Mutations in a minibinder against the bacterial toxin YoeB

Target, YoeB: MSVHGNELIYDKDFQKDVHRLPSEIQDKLAELIDILRGDPFAPLLHTKPLSAPLQGIFSFRIMRDWRVGFKFSAQHVIQLLAADRRDKIYKRLLRKL

Starting binder: MPPPPSSIDDAARRLLREARTPRARRIVRRGARRLRRSYGDGIFPLILIINFDAIRRAVRAAN

Modelled complex:
């Protein structure tokens, strides 16, 4: 548990997604992971709550075309669910309900 | 906040310092061996960060 941050849990699906991200996107995501750990609502992330039926899930951006879905699984624990293109992330997250 | 690990070896050294039980140490050694086998010297920083966090969680649970 970090002093001022969140513990990150990476779903198996998210880990598979990361391997197929373009290298530029992986590099940017590495930077965003540090920001997410400290403040998941930091402006740079552009975090948005998702609406029904995905209530309780949040999405943040990796540049223009990529998104990451996450949820809080405990007070200071963030569970990373999936990473995909912006036009596919919603359907990916629906399958994890 | 310490910087992210720079290599598999750096990650393993940090995690061995946290490991307080034989099971925790085995988790680190097996994890590092798996990463070396899978990625060798060319592991991408993000992949290393993800695996470091995952192994650290397992170490803490085994302590």
């Amino acid at each position: 548990m970090s002093v001022h941050g969140n513990e990150l849990i990476y779903d198996k699906d998210f880990q598979k997604d990361v391997h197929r991200l373009p290298s530029e996107i992986q590099d940017k995501l590495a930077e965003l992971i540090d920001i997410l750990r400290g403040d998941p609502f930091a402006p740079l992330l552009h975090t948005k709550p998702l609406s029904a039926p995905l209530q309780g899930i949040f999405s943040f951006r990796i540049m223009r075309d990529w998104r990451v879905g996450f949820k809080f699984s405990a007070q200071h624990v963030i569970q990373l669910l999936a990473a995909d293109r912006r036009d596919k992330i919603y359907k990916r997250l629906l399958r994890k309900l | 906040m310490p910087p992210p690990p720079s290599s598999i070896d750096d990650a393993a050294r940090r995690l061995l310092r946290e490991a307080r039980t034989p099971r925790a140490r085995r988790i680190v050694r097996r994890g590092a061996r798996r990463l070396r086998r899978s990625y060798g010297d060319g592991i991408f920083p993000l992949i290393l960060i993800i695996n470091f966090d995952a192994i650290r969680r397992a170490v803490r649970a085994a302590n």

All structures and binding outcomes here are computed predictions, and none comes from an assay.

Design 1. Would the binder mutation I50N hurt how it sticks to the target? Prediction: Yes, it is expected to hurt. I50, in the binder's third helix, rests against target Y10, Q15 and V18. With asparagine there, no reliable binding pose emerges, perhaps because a small polar amide covers the tyrosine ring and valine poorly. The starting binder remains the template, the best design so far.

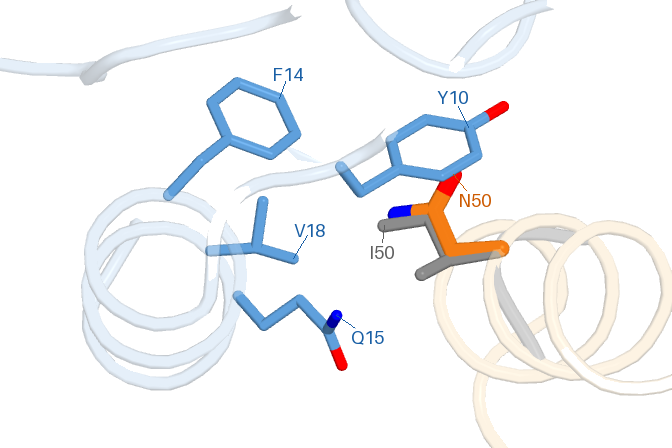
I50N laid onto the template's pose, with the old side chain gray, the new one orange and target Y10, F14, Q15 and V18 blue. Dashes in these pictures mark polar contacts in a single prediction; some don't hold up in repeat predictions, and the text doesn't count them.

Design 2. Are L46D, I47R, I49A and R57K together likely to make the binder stickier toward the target? Prediction: No, likely less sticky. In the template's third helix, L46 nestles among target V18, Q26, L29 and A30, I47 meets target H19, I49 skims the surface and R57 lies against target I9. The mutant cannot be placed with confidence. Burying a charge at position 46 is a plausible cause, but the four effects cannot be separated.

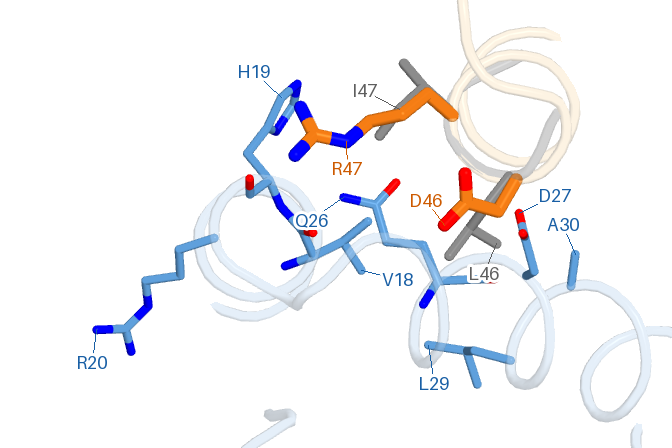
L46D and I47R laid onto the template's pose, with target residues including V18, H19, Q26, L29 and A30.

Design 3. How does I50L alter the way the binder recognises the target? Prediction: Recognition worsens. Where isoleucine contacts target Y10, Q15 and V18, leucine leaves the binder without a dependable pose. Both are hydrophobic and equal in size, but they branch at different carbons, which suggests that shape matters here.

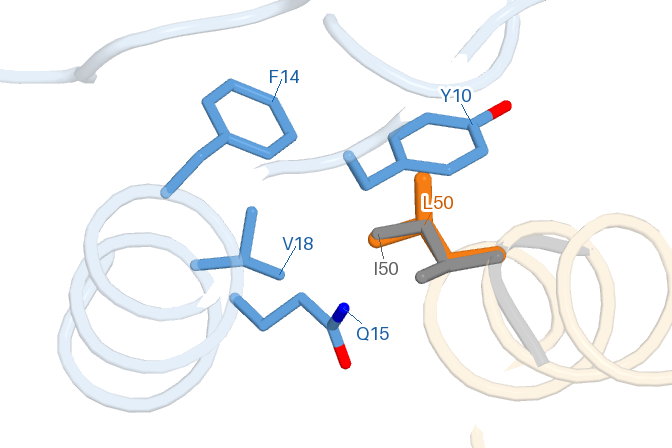
I50L laid onto the template's pose, beside target Y10, F14, Q15 and V18.

Design 4. Would L46V hurt how this binder sticks to the target? Prediction: No, it should help, actually. Valine keeps the same target partners as leucine: V18, Q26, L29 and A30. A shorter hydrophobic side chain may fit more comfortably among them, though the contacts alone do not explain the gain. This design becomes the template.

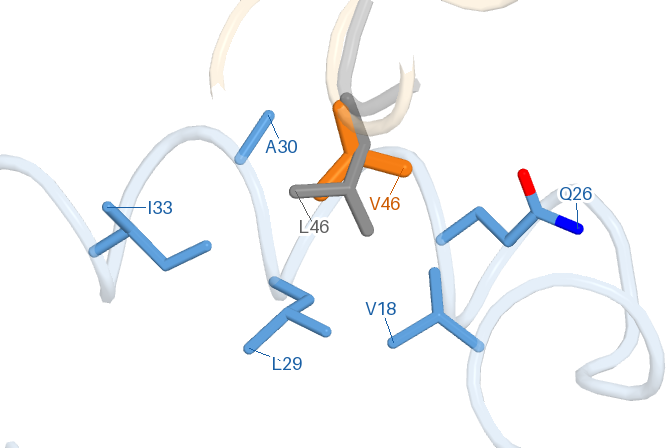
L46V among target V18, Q26, L29, A30 and I33.

Design 5. Is R57K likely to make the binder stickier toward the target? Prediction: No, likely less sticky. R57, late in the binder's third helix, lies along target E7 and I9 and forms a salt bridge with E7. Lysine keeps the bridge but loses the packing. Positive charge seems to be only part of the job, with arginine's broad, flat tip also supplying useful surface.

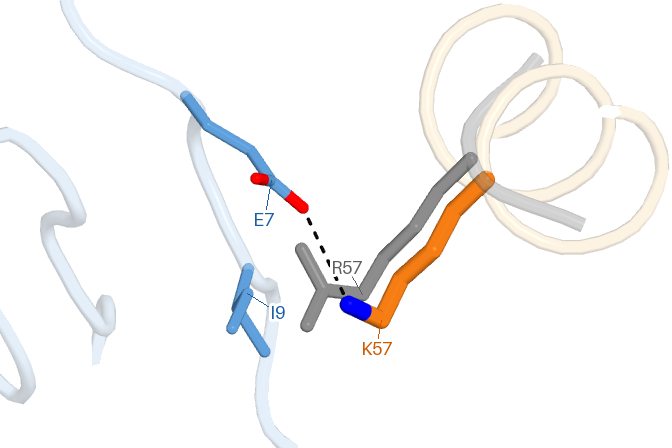
R57K beside target E7 and I9.

Design 6. How does R57E alter the way the binder recognises the target? Prediction: Recognition worsens sharply. The arginine that pairs with target E7 and covers target I9 is gone, and no trustworthy pose remains. Glutamate would put a negative charge near E7, and that repulsion could explain why it fares worse than lysine.

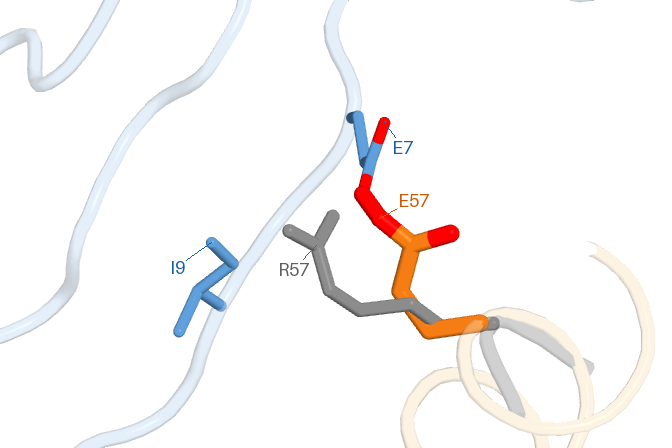
R57E with target E7 and I9.

Design 7. Would A54E hurt the binder's hold on the target? Prediction: No, it should help. A54, in the binder's third helix, makes no lasting contact with the target. The longer glutamate reaches target Q15 and forms a hydrogen bond, a natural pairing of carboxylate and amide that probably accounts for the gain. The template now carries L46V and A54E.

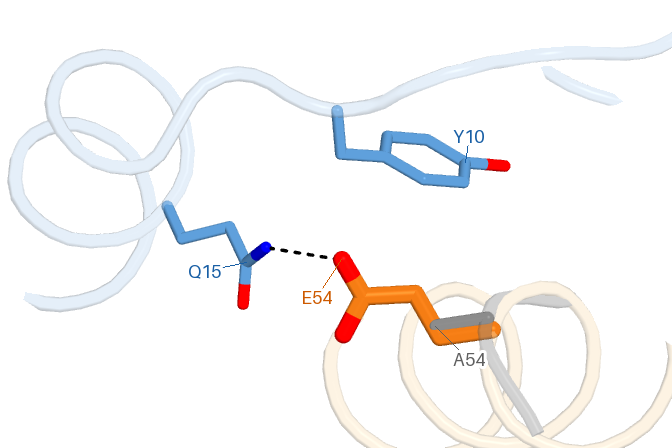
A54E beside target Y10 and Q15.

Design 8. Is P22R likely to make the binder stickier toward the target? Prediction: No, likely unchanged. Position 22 sits in the binder's second helix, where neither proline nor arginine keeps in touch with the target. The new charge apparently has nothing to act on, and the mutation is not kept.

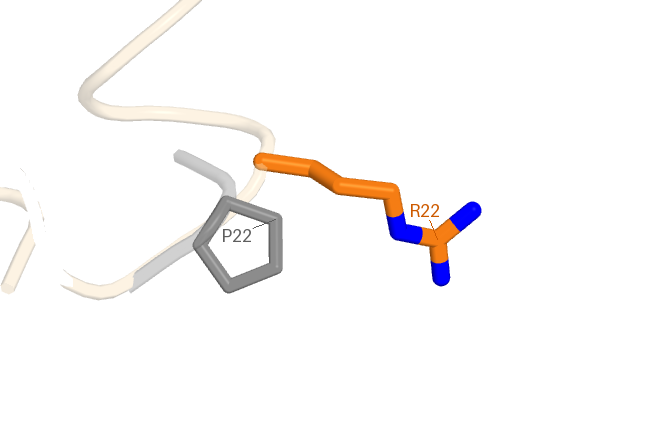
P22R, with no target residue near enough to be drawn.

Design 9. How do F44Y, I50V, E54T and R57S together alter recognition of the target? Prediction: Recognition worsens greatly. Binder loop position 44 keeps target Q26 but loses S23, and V50 keeps target Y10 and Q15 but loses V18. T54 gives up the hydrogen bond to target Q15. S57 bonds to target E7, whereas the template's arginine bonds to the backbone of target L8 and rests on I9. Binder I47 picks up target V18, but the combined losses seem to outweigh the gains.

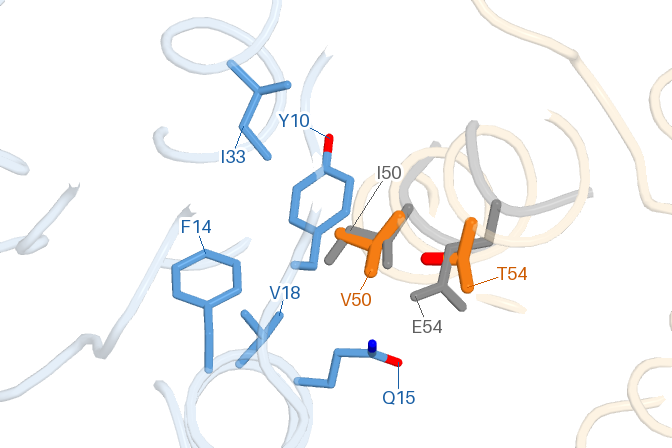
I50V and E54T with target Y10, F14, Q15, V18 and I33.

Design 10. Would I49V hurt how this binder sticks to the target? Prediction: Yes, it is expected to hurt. I49, in the binder's third helix, sits against target A30. Valine, one carbon smaller, loses that contact and only grazes target Y10, I33 and R37. Because alanine projects so little, the binder probably has to supply the reach.

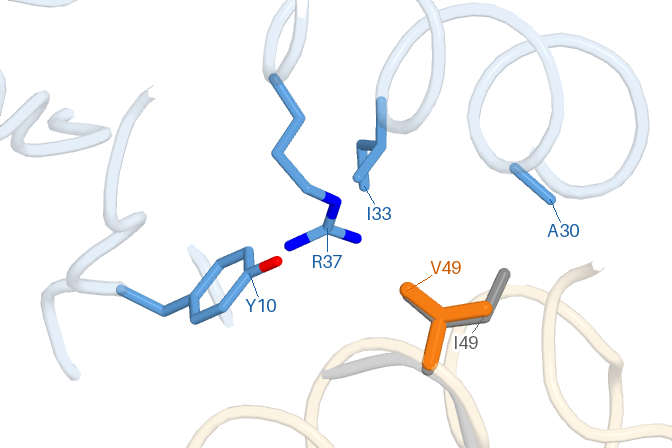
I49V near target Y10, A30, I33 and R37.

Design 11. Is Y39T likely to make the binder stickier toward the target? Prediction: No, likely about the same. Y39, in the binder's second helix, forms a hydrogen bond with target H19, while the shorter threonine has no stable partner. That bond appears to contribute little, perhaps because water can replace it. The template keeps Y39.

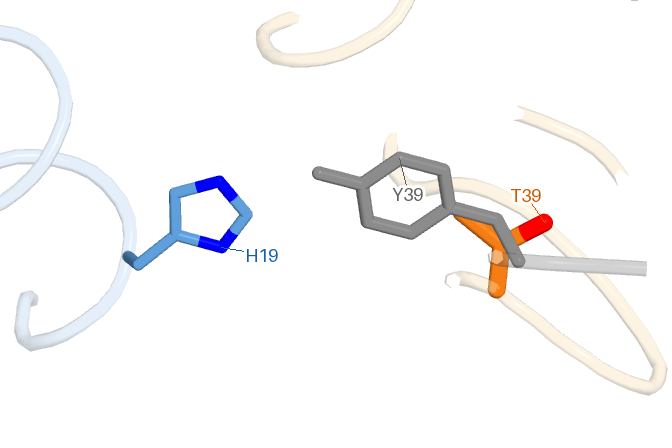
Y39T beside target H19.

Design 12. How does F44Y alone alter the way the binder recognises the target? Prediction: Recognition is essentially unchanged. Either ring lies against target S23 and Q26, and the added hydroxyl finds no hydrogen bond to the target. Binder I47 gains contact with target V18, to no evident benefit. F44Y is not kept, but by itself it seems unlikely to explain design 9.

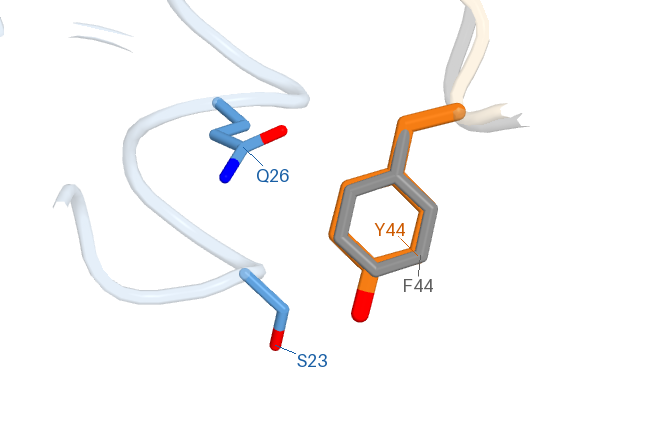
F44Y beside target S23 and Q26.

Design 13. Would I49S hurt the binder's hold on the target? Prediction: Yes, it should hurt badly. Serine loses isoleucine's contact with target A30 and merely brushes target R37. Smaller and more polar than valine, it also costs more, which supports a need for hydrophobic bulk at position 49.

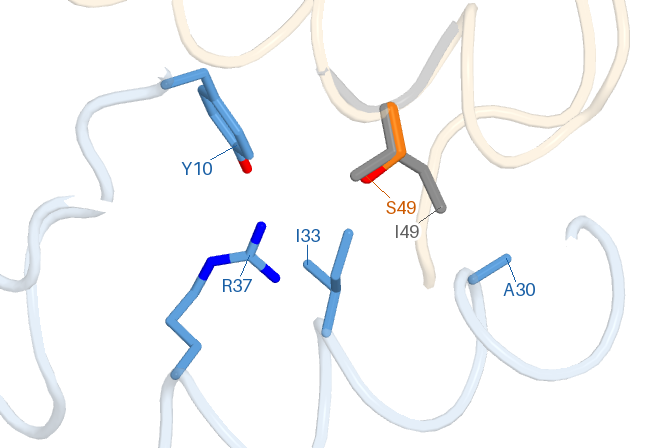
I49S near target Y10, A30, I33 and R37.

Design 14. Is I50M likely to make the binder stickier toward the target? Prediction: No, likely unchanged. Methionine retains isoleucine's contacts with target Y10, Q15 and V18 and adds F14. Its flexible hydrophobic chain may adapt to a site that suits neither leucine's fork nor asparagine's polarity. The extra contact brings no clear advantage, so I50 stays.

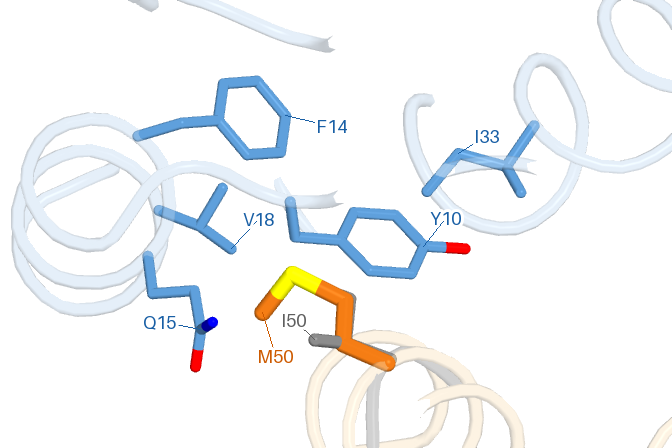
I50M among target Y10, F14, Q15, V18 and I33.

Design 15. How do M1I, F44L, I50V and R57M together alter recognition of the target? Prediction: Recognition worsens greatly. In the template, M1 grazes target D34 and R37, F44 meets target S23 and Q26, I50 covers the patch around target Y10, and R57 engages target L8 and I9. The mutant has no convincing pose. As in design 9, shrinking position 50 and removing R57 are suspects, though neither is isolated here.

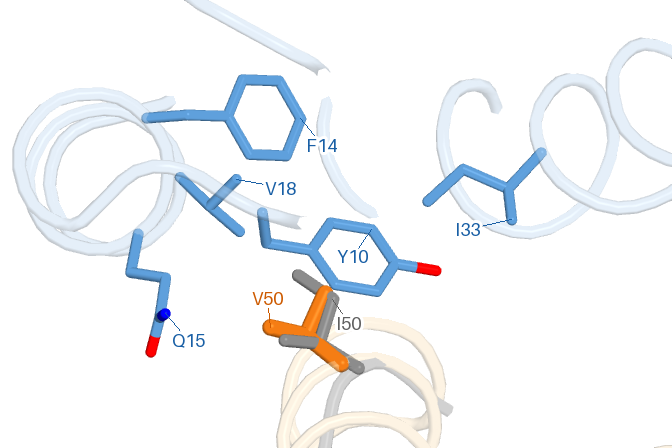
I50V with target Y10, F14, Q15, V18 and I33.

Design 16. Would M1W, F44S, I47F and R56Q together hurt how this binder sticks to the target? Prediction: No, they should help a great deal. At the binder's N-terminus, tryptophan settles against target V3, R37 and G38, where methionine only brushes D34 and R37. F47 spans target V18, H19 and Q26, compared with H19 alone for isoleucine. Q56 makes no lasting contact but removes a positive charge near target R37. Meanwhile, S44 retains only a glancing touch on target Q26, and I50 loses target V18. Broader aromatic packing and reduced repulsion may both contribute, but no single mutation can take the credit. All four enter the template.

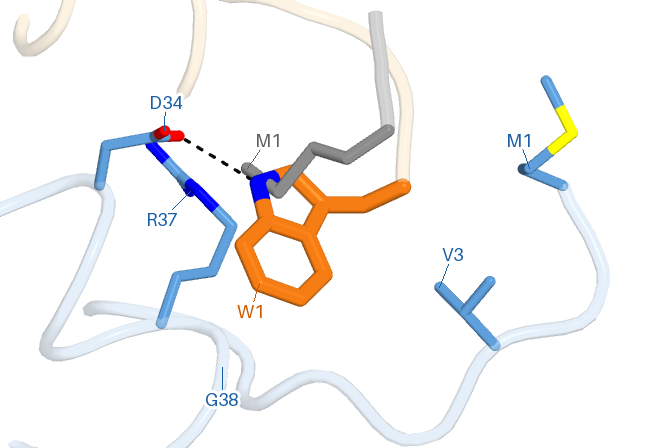
Binder mutation M1W beside the target's own M1, V3, D34, R37 and G38.

Design 17. Are P45V, V46N, I49M and D53M together likely to make the binder stickier? Prediction: No, likely far less sticky. In the template's third helix, P45 skims target D27 and A30, V46 fills the patch around target V18 and L29, and I49 meets target A30. D53 forms a hydrogen bond with target Y10 and a salt bridge with target R37. The mutant cannot be reliably positioned. Making position 46 polar and removing the charge at 53 are plausible causes, though neither is tested alone. The template stands.

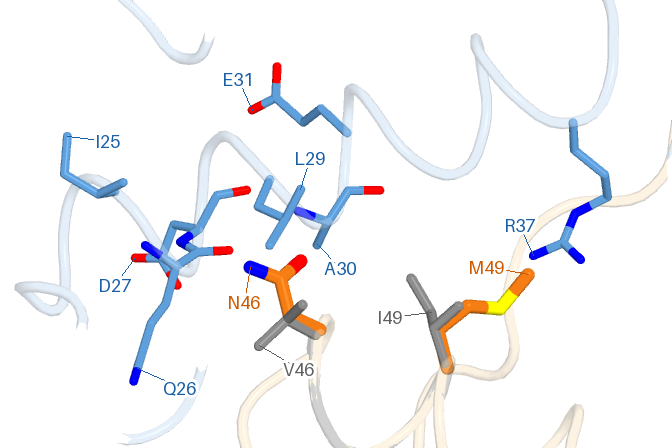
V46N and I49M laid onto the template's pose, with target residues including Q26, D27, L29, A30 and R37.

The best overall is design 16, which carries M1W, F44S, L46V, I47F, A54E and R56Q. It is predicted to bind far better than the starting binder, and its interface is modelled with confidence.

Final binder: WPPPPSSIDDAARRLLREARTPRARRIVRRGARRLRRSYGDGISPVFLIINFDEIQRAVRAAN

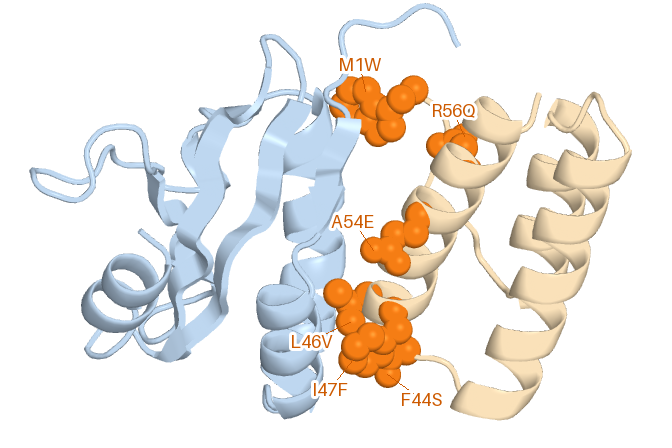
The whole final complex, with the target pale blue, the binder pale orange and side chains that differ from the start as orange spheres.

What does YoeB want from a binder? The predictions favor a hydrophobic face on the binder's third helix, with each side chain suited to its site. Valine is preferred to leucine at 46, against target V18, Q26, L29 and A30. Isoleucine at 49 reaches target A30, and isoleucine or methionine at 50 covers target Y10 and Q15. Aromatic residues at 1 and 47 and a neutral one at 56 are favored as a group, together with serine at 44.

Around that face, the predictions favor glutamate at 54 for target Q15 and arginine at 57 for target E7 and I9. Binder D53 pairs with target Y10 and R37 in both the starting and final models, though its separate worth is untested. The changes to avoid are smaller side chains at 49, asparagine or leucine at 50, lysine and especially glutamate at 57, and probably polar or charged residues at 46. The single mutations tried at 22, 39 and 44 make little difference to predicted binding.